Engineer: The nanobody covers a mostly helical surface, with a short connecting loop, on a Fido domain-containing protein from Elsinoe.

The target sequence is: MATIRSTHFLTAANVQTLHRLIMGMEIPLSQPSMLSSACESPANLQHYTGETNKFQIASHLAEKVARNHPFQDGNKRTSLLAADVFLRLNGAHLSVGGSQAIDELANAQVNVVTGRWTGEELGKYYQKIGTH

The starting binder is: QVQLVESGGGLVQAGGSLRLSCAASGLSFSIYAMGWFRQAPGKEREFVAAISVFDSTNYADSVKGRFTISRDNSKNTQYLQMNSLKPEDTAVYYCAARNRATASRGNDYDYWGQGTQVTVSS

Here is the predicted structure of the unmutated complex.
């Protein structure tokens, strides 16, 4: 029996929930439209470019949340969690088996935000360390 | 603080083999491009080999087919396997790390080791 599968995208509400869980409190959005834009961007990427690699879509989400800075604090941690939750909804995940792996992911995110890595390179890195 | 420490150098006869190691502390080389360079007395430092974050490798023409760069993420260490050594391979060998996903043939690496001597006798 064949299963037809589509990509499951996170909503702004989903990402706000992840942010609240990370922060342990409600921290107001500094730019609500920046969160909406970040959360819509992965589906737009897939629609306009035909991208089907879920690790590339996940890294695009992470990049947009981090760059758009929709929250007053916690944007980097939220972007990493959002990427991992997106992957898990779509049959994969990032392998974070210790503090070194978490530090490596955080540093890769900083590399993208500072322009040392491209978003495509972050997606290749996610695929290298990811698990189906 | 970042340190790169080379080991495995020494004296070897022409045609022999050595494996150089570069152990890192203060960084995780899984997210750094890594390279090996060498410098003979009185000469400029020259590129030998490099490996990207994605395991793409690049070699100087003079070592292609004889040297192999690799890494072991679990040990935070990279290696240069040097086979069929020639007297002209005599140099101090330096490990380097670059905070980019791609490697470089140039000197634009962020961290460098202190070097290990390789001497190849006739």
């Amino acid at each position: 029996m064949a299963t037809i599968r589509s990509t499951h995208f996170l909503t702004a509400a989903n990402v706000q929930t992840l942010h609240r869980l990370i922060m342990g409190m409600e921290i107001p959005l500094s730019q609500p439209s920046m969160l909406s834009s970040a959360c819509e961007s992965p589906a737009n990427l897939q629609h306009y470019t035909g991208e089907t690699n879920k690790f590339q879509i996940a890294s695009h989400l992470a990049e947009k949340v981090a760059r758009n800075h929709p929250f007053q604090d916690g944007n980097k941690r939220t972007s990493l969690l959002a990427a991992d939750v997106f992957l898990r909804l779509n049959g994969a995940h990032l392998s974070v088996g210790g503090s070194q792996a978490i530090d490596e992911l955080a540093n890769a995110q900083v590399n993208v935000v500072t322009g040392r890595w491209t978003g495509e390179e972050l997606g290749k890195y996610y695929q290298k360390i990811g698990t189906h | 603080q970042v340190q790169l420490v080379e080991s495995g150098g020494g004296l070897v006869q022409a045609g022999g083999s050595l494996r150089l190691s570069c152990a890192a502390s203060g960084l995780s080389f899984s997210i750094y491009a890594m390279g090996w360079f060498r410098q003979a007395p009185g000469k400029e430092r020259e590129f030998v080999a490099a490996i990207s974050v994605f395991d793409s490798t690049n070699y100087a023409d003079s070592v292609k087919g004889r040297f192999t760069i690799s890494r072991d993420n679990s040990k935070n260490t990279q290696y240069l396997q040097m086979n069929s050594l020639k007297p002209e391979d005599t140099a101090v060998y330096y490990c380097a790390a670059r905070n980019r996903a791609t490697a470089s043939r140039g000197n634009d690496y962020d961290y460098w080791g202190q070097g290990t001597q390789v001497t190849v006798s006739s």

With each chain numbered sequentially, not by an antibody scheme, how do they meet?

Analyst: All structures and outcomes here are computed predictions, not experimental measurements. The binder's CDR1 loop lies against target E104, N107, W117 and Y125. CDR2 reaches target W117 and the helix from E121 to K128, while CDR3 meets target N111, R116, W117 and E121.

Engineer: That is our incumbent, the design to beat. What does N99Q in CDR3 do?

Analyst: It is predicted to be harmless, ranking about level, so the incumbent stays. The longer amide trades a hydrogen bond to target N111 for one to R116, still rests against R116, and adds a backbone hydrogen bond to W117. The exchange seems to balance out.

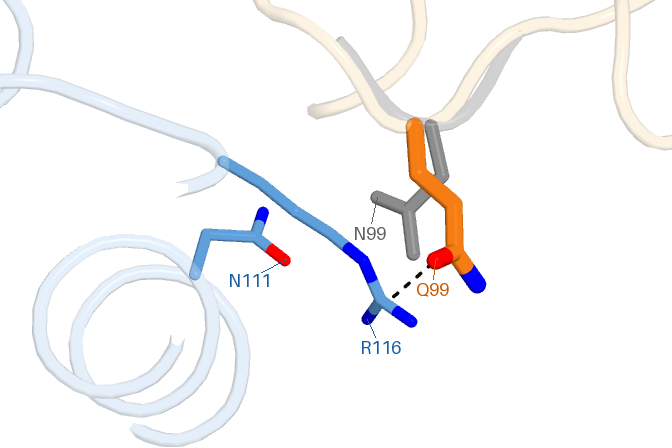
Binder N99Q near target N111 and R116, with the old side chain gray, the new one orange and target residues blue. These views use one predicted model apiece and draw its polar contacts as dashes; a bond that most other predictions lack is treated as absent in the text.

Engineer: And S30N+F54L, in CDR1 and CDR2?

Analyst: That candidate ranks worse. Serine hydrogen-bonds to target E104, which asparagine only grazes. Phenylalanine lies across target E121, K124 and Y125, whereas leucine keeps just K124. Either loss could be responsible.

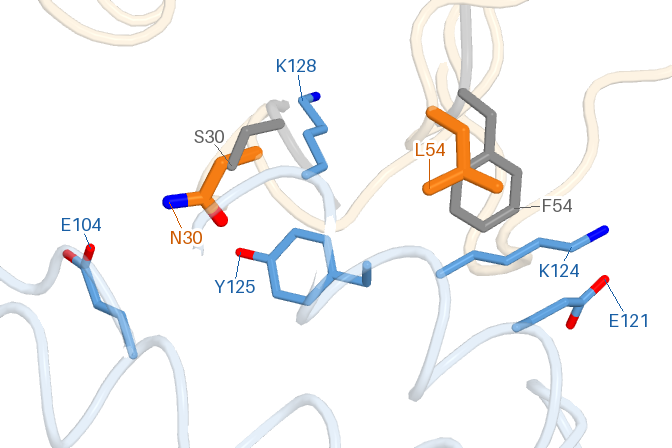
S30N+F54L beside target E104, E121, K124 and Y125.

Engineer: What about F54E+A101Y, in CDR2 and CDR3?

Analyst: It is predicted to be very damaging, and the binder has no reliable placement. Glutamate would bring negative charge near target E121, and tyrosine may not fit where alanine meets target W117 and E121.

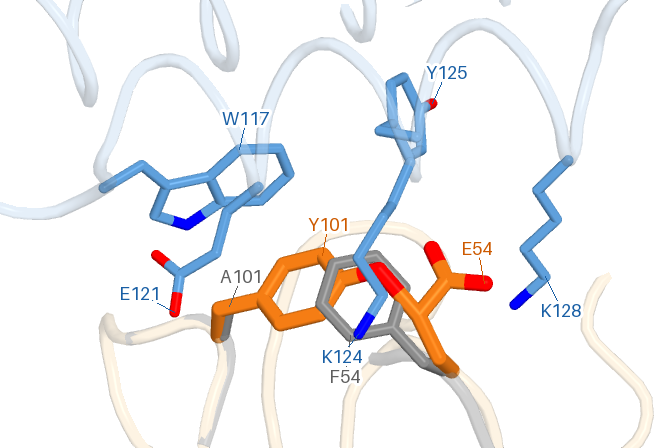
F54E+A101Y laid onto the incumbent's pose, near target W117, E121 and Y125.

Engineer: How does I31F+F54Y fare, in CDR1 and CDR2?

Analyst: It ranks far worse. Isoleucine nestles against target N107, W117 and Y125, where a ring might be too bulky, and tyrosine adds a hydroxyl to accommodate at position 54. The pose is too uncertain to check either idea.

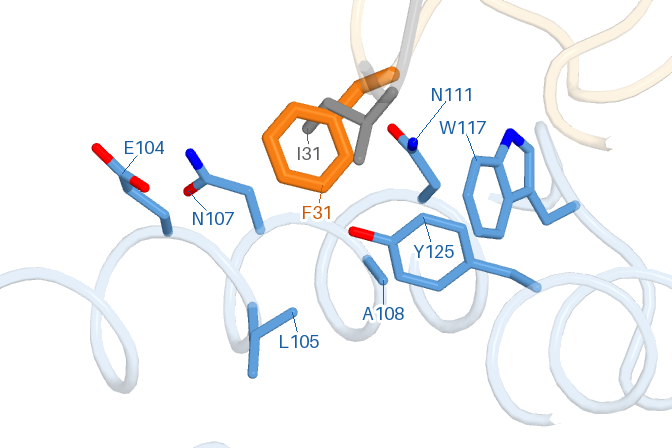
I31F among target N107, W117 and Y125.

Engineer: Take S28K+F54I+D55S, in the same loops.

Analyst: The predicted effect is strongly negative, with no dependable pose. The candidate removes the serine that hydrogen-bonds to target E104, the ring against Y125 and the aspartate that pairs with K128. Their separate costs are unknown.

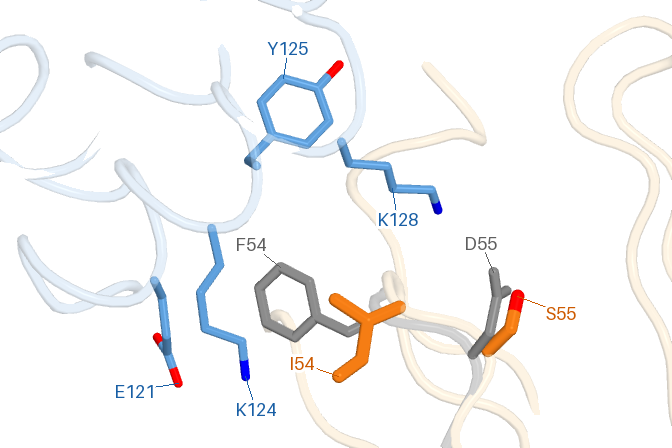
F54I+D55S overlaid on the incumbent's pose, near target K124, Y125 and K128.

Engineer: What does V53P do alone in CDR2?

Analyst: It ranks far worse, leaving the binding mode unresolved. Valine touches target W117, and its backbone hydrogen-bonds to target K128. Proline restricts the backbone and lacks an amide hydrogen, so it probably distorts this loop.

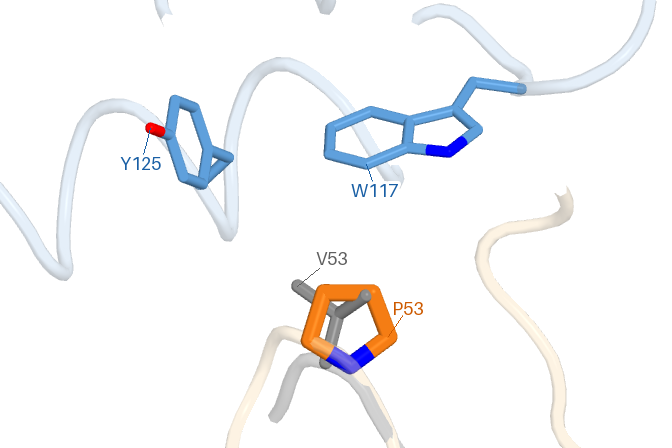
V53P beside target W117 and Y125.

Engineer: And I31Y+V53I?

Analyst: The pair is predicted to be very harmful. Both original side chains lean on target W117, and both replacements are larger. Crowding is plausible, though no trustworthy pose shows it.

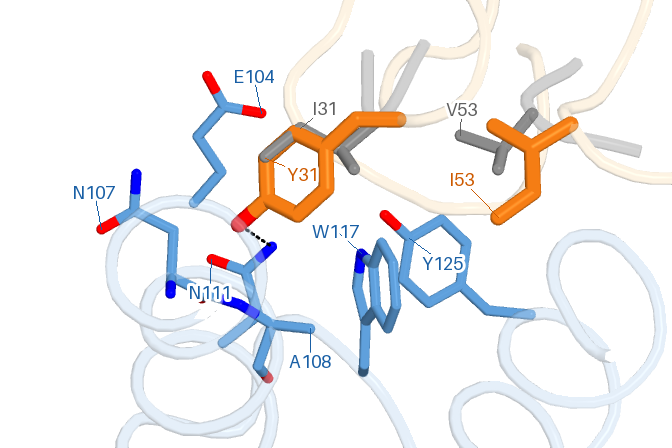
I31Y+V53I around target N107, W117 and Y125.

Engineer: What happens with I31A+N99L+A101N, across CDR1 and CDR3?

Analyst: It ranks far worse, and its contacts cannot be assigned. Alanine offers less surface to target W117 and Y125, leucine cannot keep the side-chain hydrogen bond to N111, and asparagine adds polar bulk near W117. Any of these may contribute.

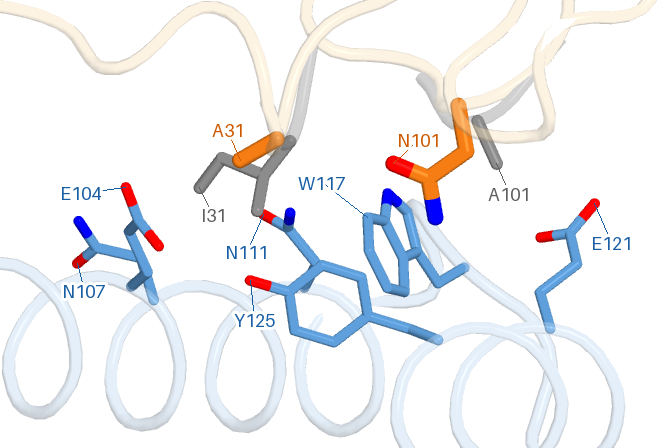
I31A+A101N placed on the incumbent's pose, near target W117, E121 and Y125.

Engineer: How about S28G+S30K+A101S?

Analyst: It is predicted to be very damaging, with no settled placement. Both serine hydroxyls that bond to target E104 disappear, while a new hydroxyl arrives beside target W117. Lysine could in principle pair with E104, but that apparently does not compensate.

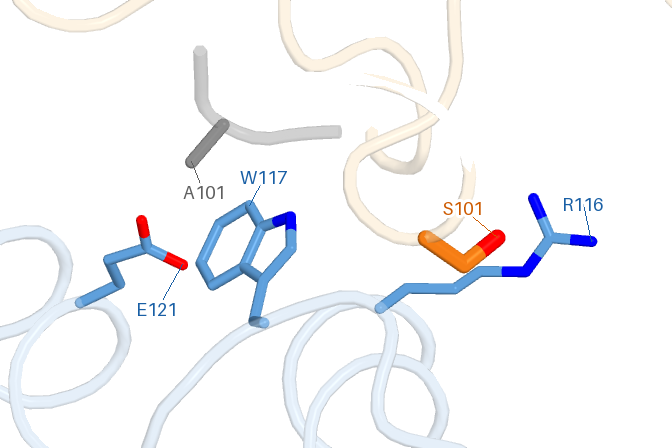
A101S superimposed on the incumbent's pose, near target R116, W117 and E121.

Engineer: What about S56D+N99Q+T102E, in CDR2 and CDR3?

Analyst: This ranks better and becomes the incumbent. Binder Q99 again exchanges target N111 for hydrogen bonds to R116 and W117. Position 56 has no stable contact before or after, and E102 puts a like charge near target E121, which threonine only brushes. Since N99Q alone is neutral, the acidic substitutions presumably contribute, but the contacts do not explain how.

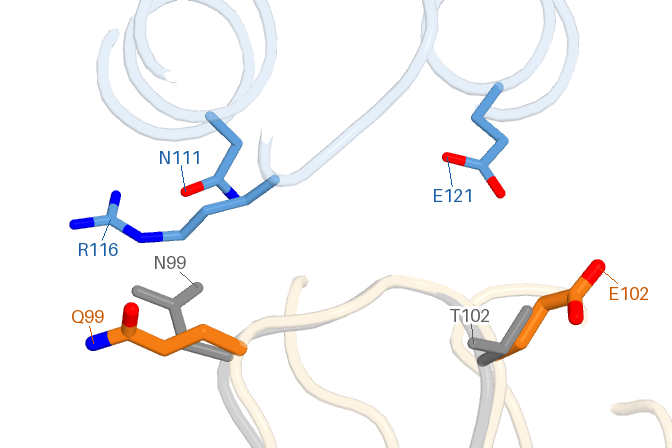
N99Q+T102E near target N111, R116 and E121.

Engineer: From there, what does S30G+I31T do in CDR1?

Analyst: It is predicted to be advantageous, and both substitutions carry forward. Glycine bonds to target E104 through its backbone, replacing serine's hydrogen bond. Threonine keeps target W117 and Y125, with its other packing shifting from N107 to E104. Binder framework residue N73 also gains a backbone hydrogen bond to target Q100. The smaller residues may together let the loop sit closer.

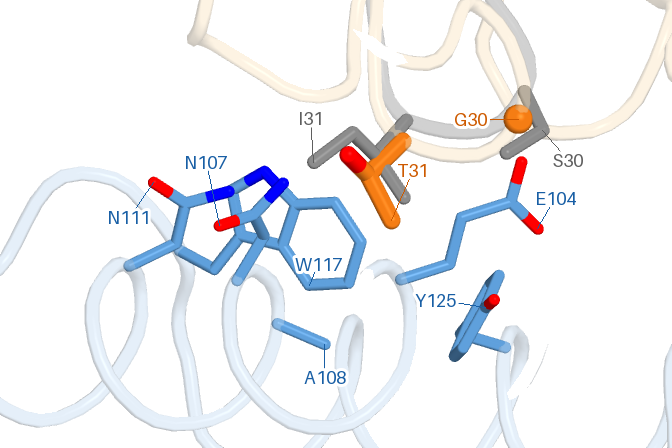
S30G+I31T beside target E104, N107, W117 and Y125.

Engineer: And S28I+T31E in that loop?

Analyst: It ranks far worse. Isoleucine rests on target E104 as serine does. Glutamate touches target N107 and hydrogen-bonds to Y125, but gives up threonine's packing on E104 and W117. The backbone bonds from binder G30 and N73 also vanish, suggesting a displaced loop.

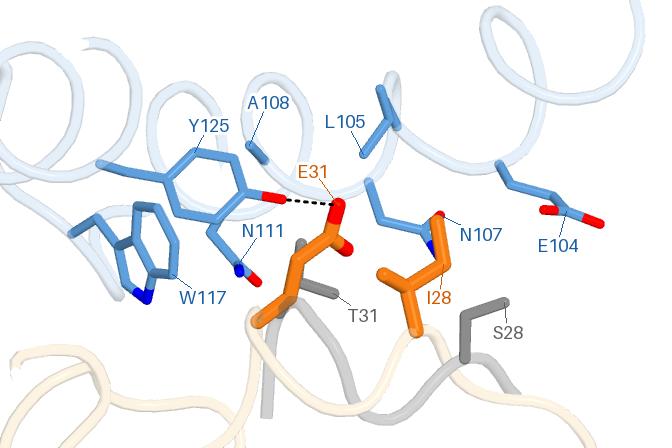
S28I+T31E near target E104, N107, W117 and Y125.

Engineer: What about A101L by itself?

Analyst: The predicted effect is strongly negative, and no credible pose emerges. Alanine's methyl group fits against target W117 and E121, apparently with little room to spare for leucine.

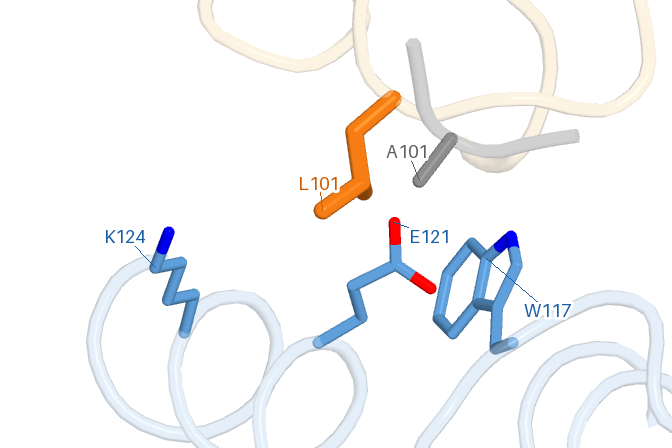
A101L beside target W117, E121 and K124.

Engineer: How does G30K+F54S compare?

Analyst: It ranks far worse, without a clear docking position. Lysine adds a long side chain where glycine approaches target E104, and serine removes the ring covering target K124 and Y125. Either could unseat the binder.

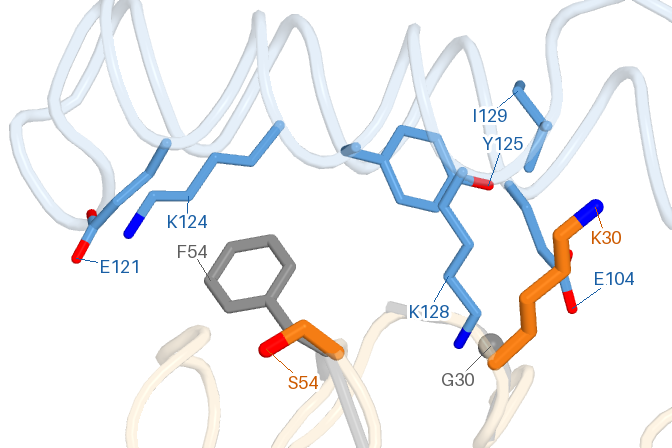
G30K+F54S laid onto the incumbent's pose, near target E104, K124 and Y125.

Engineer: Consider F29Y+F54Y+E102Y, with a substitution in each CDR.

Analyst: It is predicted to be very harmful. Binder Y29 loses phenylalanine's faint contact with target E104. Y54 keeps target K124 and Y125 and bonds to the backbone of E121, while Y102 replaces the like-charge pairing with packing on target E121 and a hydrogen bond to K124. However, binder G30 and Q99 lose their backbone bonds to the target, which may outweigh those local gains.

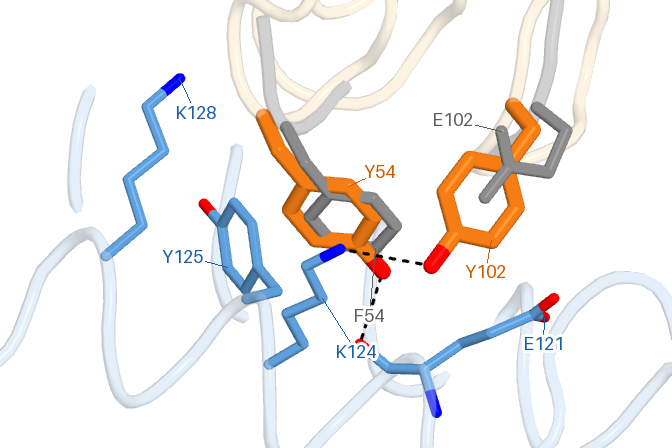
F54Y+E102Y against target E121, K124 and Y125.

Engineer: What does S28P do in CDR1?

Analyst: It is predicted to be helpful and joins the incumbent. Proline extends serine's packing on target E104 to N107. Elsewhere, binder N76 gains a hydrogen bond to target Q100, and binder R100 bonds to the backbone of target G115 and rests against R116. Proline may hold CDR1 in a shape that seats the whole binder better.

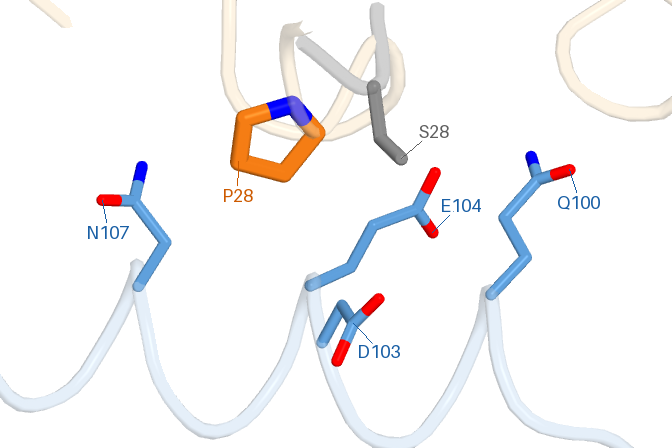
S28P beside target Q100, E104 and N107.

Engineer: And D55W in CDR2?

Analyst: That ranks worse. Tryptophan lies against target K128 but cannot keep aspartate's salt bridge, and binder V53 loses its backbone bond to the same lysine. Charge pairing seems more useful here than bulk.

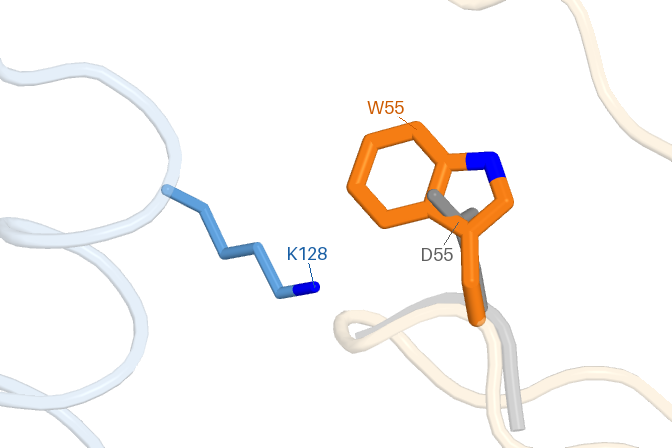
D55W beside target K128.

Engineer: Which design is best overall?

Analyst: The one carrying S28P+S30G+I31T+S56D+N99Q+T102E. It ranks far better than the start, and its interface is predicted with confidence.

Its sequence is: QVQLVESGGGLVQAGGSLRLSCAASGLPFGTYAMGWFRQAPGKEREFVAAISVFDDTNYADSVKGRFTISRDNSKNTQYLQMNSLKPEDTAVYYCAARQRAEASRGNDYDYWGQGTQVTVSS

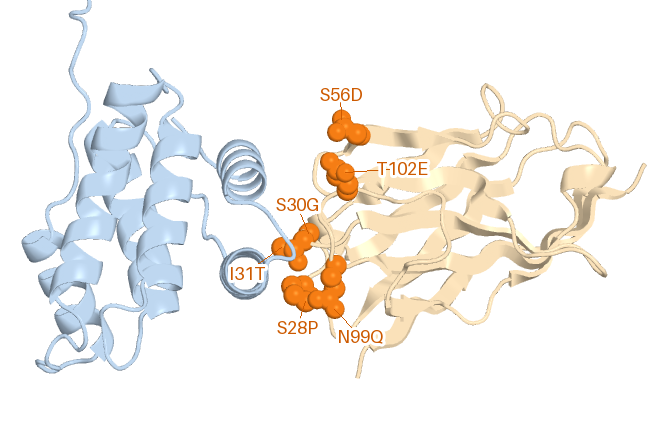
The final complex, with the target pale blue, the binder pale orange and side chains that differ from the start as orange spheres.

Engineer: So what does this target want from a binder?

Analyst: The predictions favor compact side chains around target W117 and Y125, supplied by binder T31, V53 and A101, with F54 lying along the neighboring helix. Every candidate replacing F54 ranks lower, although none changes it alone.

Around that core, they favor binder P28 and G30 against target E104, an acidic D55 opposite target K128, and Q99 and R100 hydrogen-bonding to the target loop from G115 to W117. Binder N73 and N76 add framework bonds to target Q100.

They argue against proline at binder position 53, bulk at 101 and trading the salt bridge at 55 for an aromatic ring. Large or charged residues at 30 and 31 also look unfavorable, though that evidence comes only from combinations. New side-chain contacts appear to be a poor bargain when they cost the interface its backbone hydrogen bonds.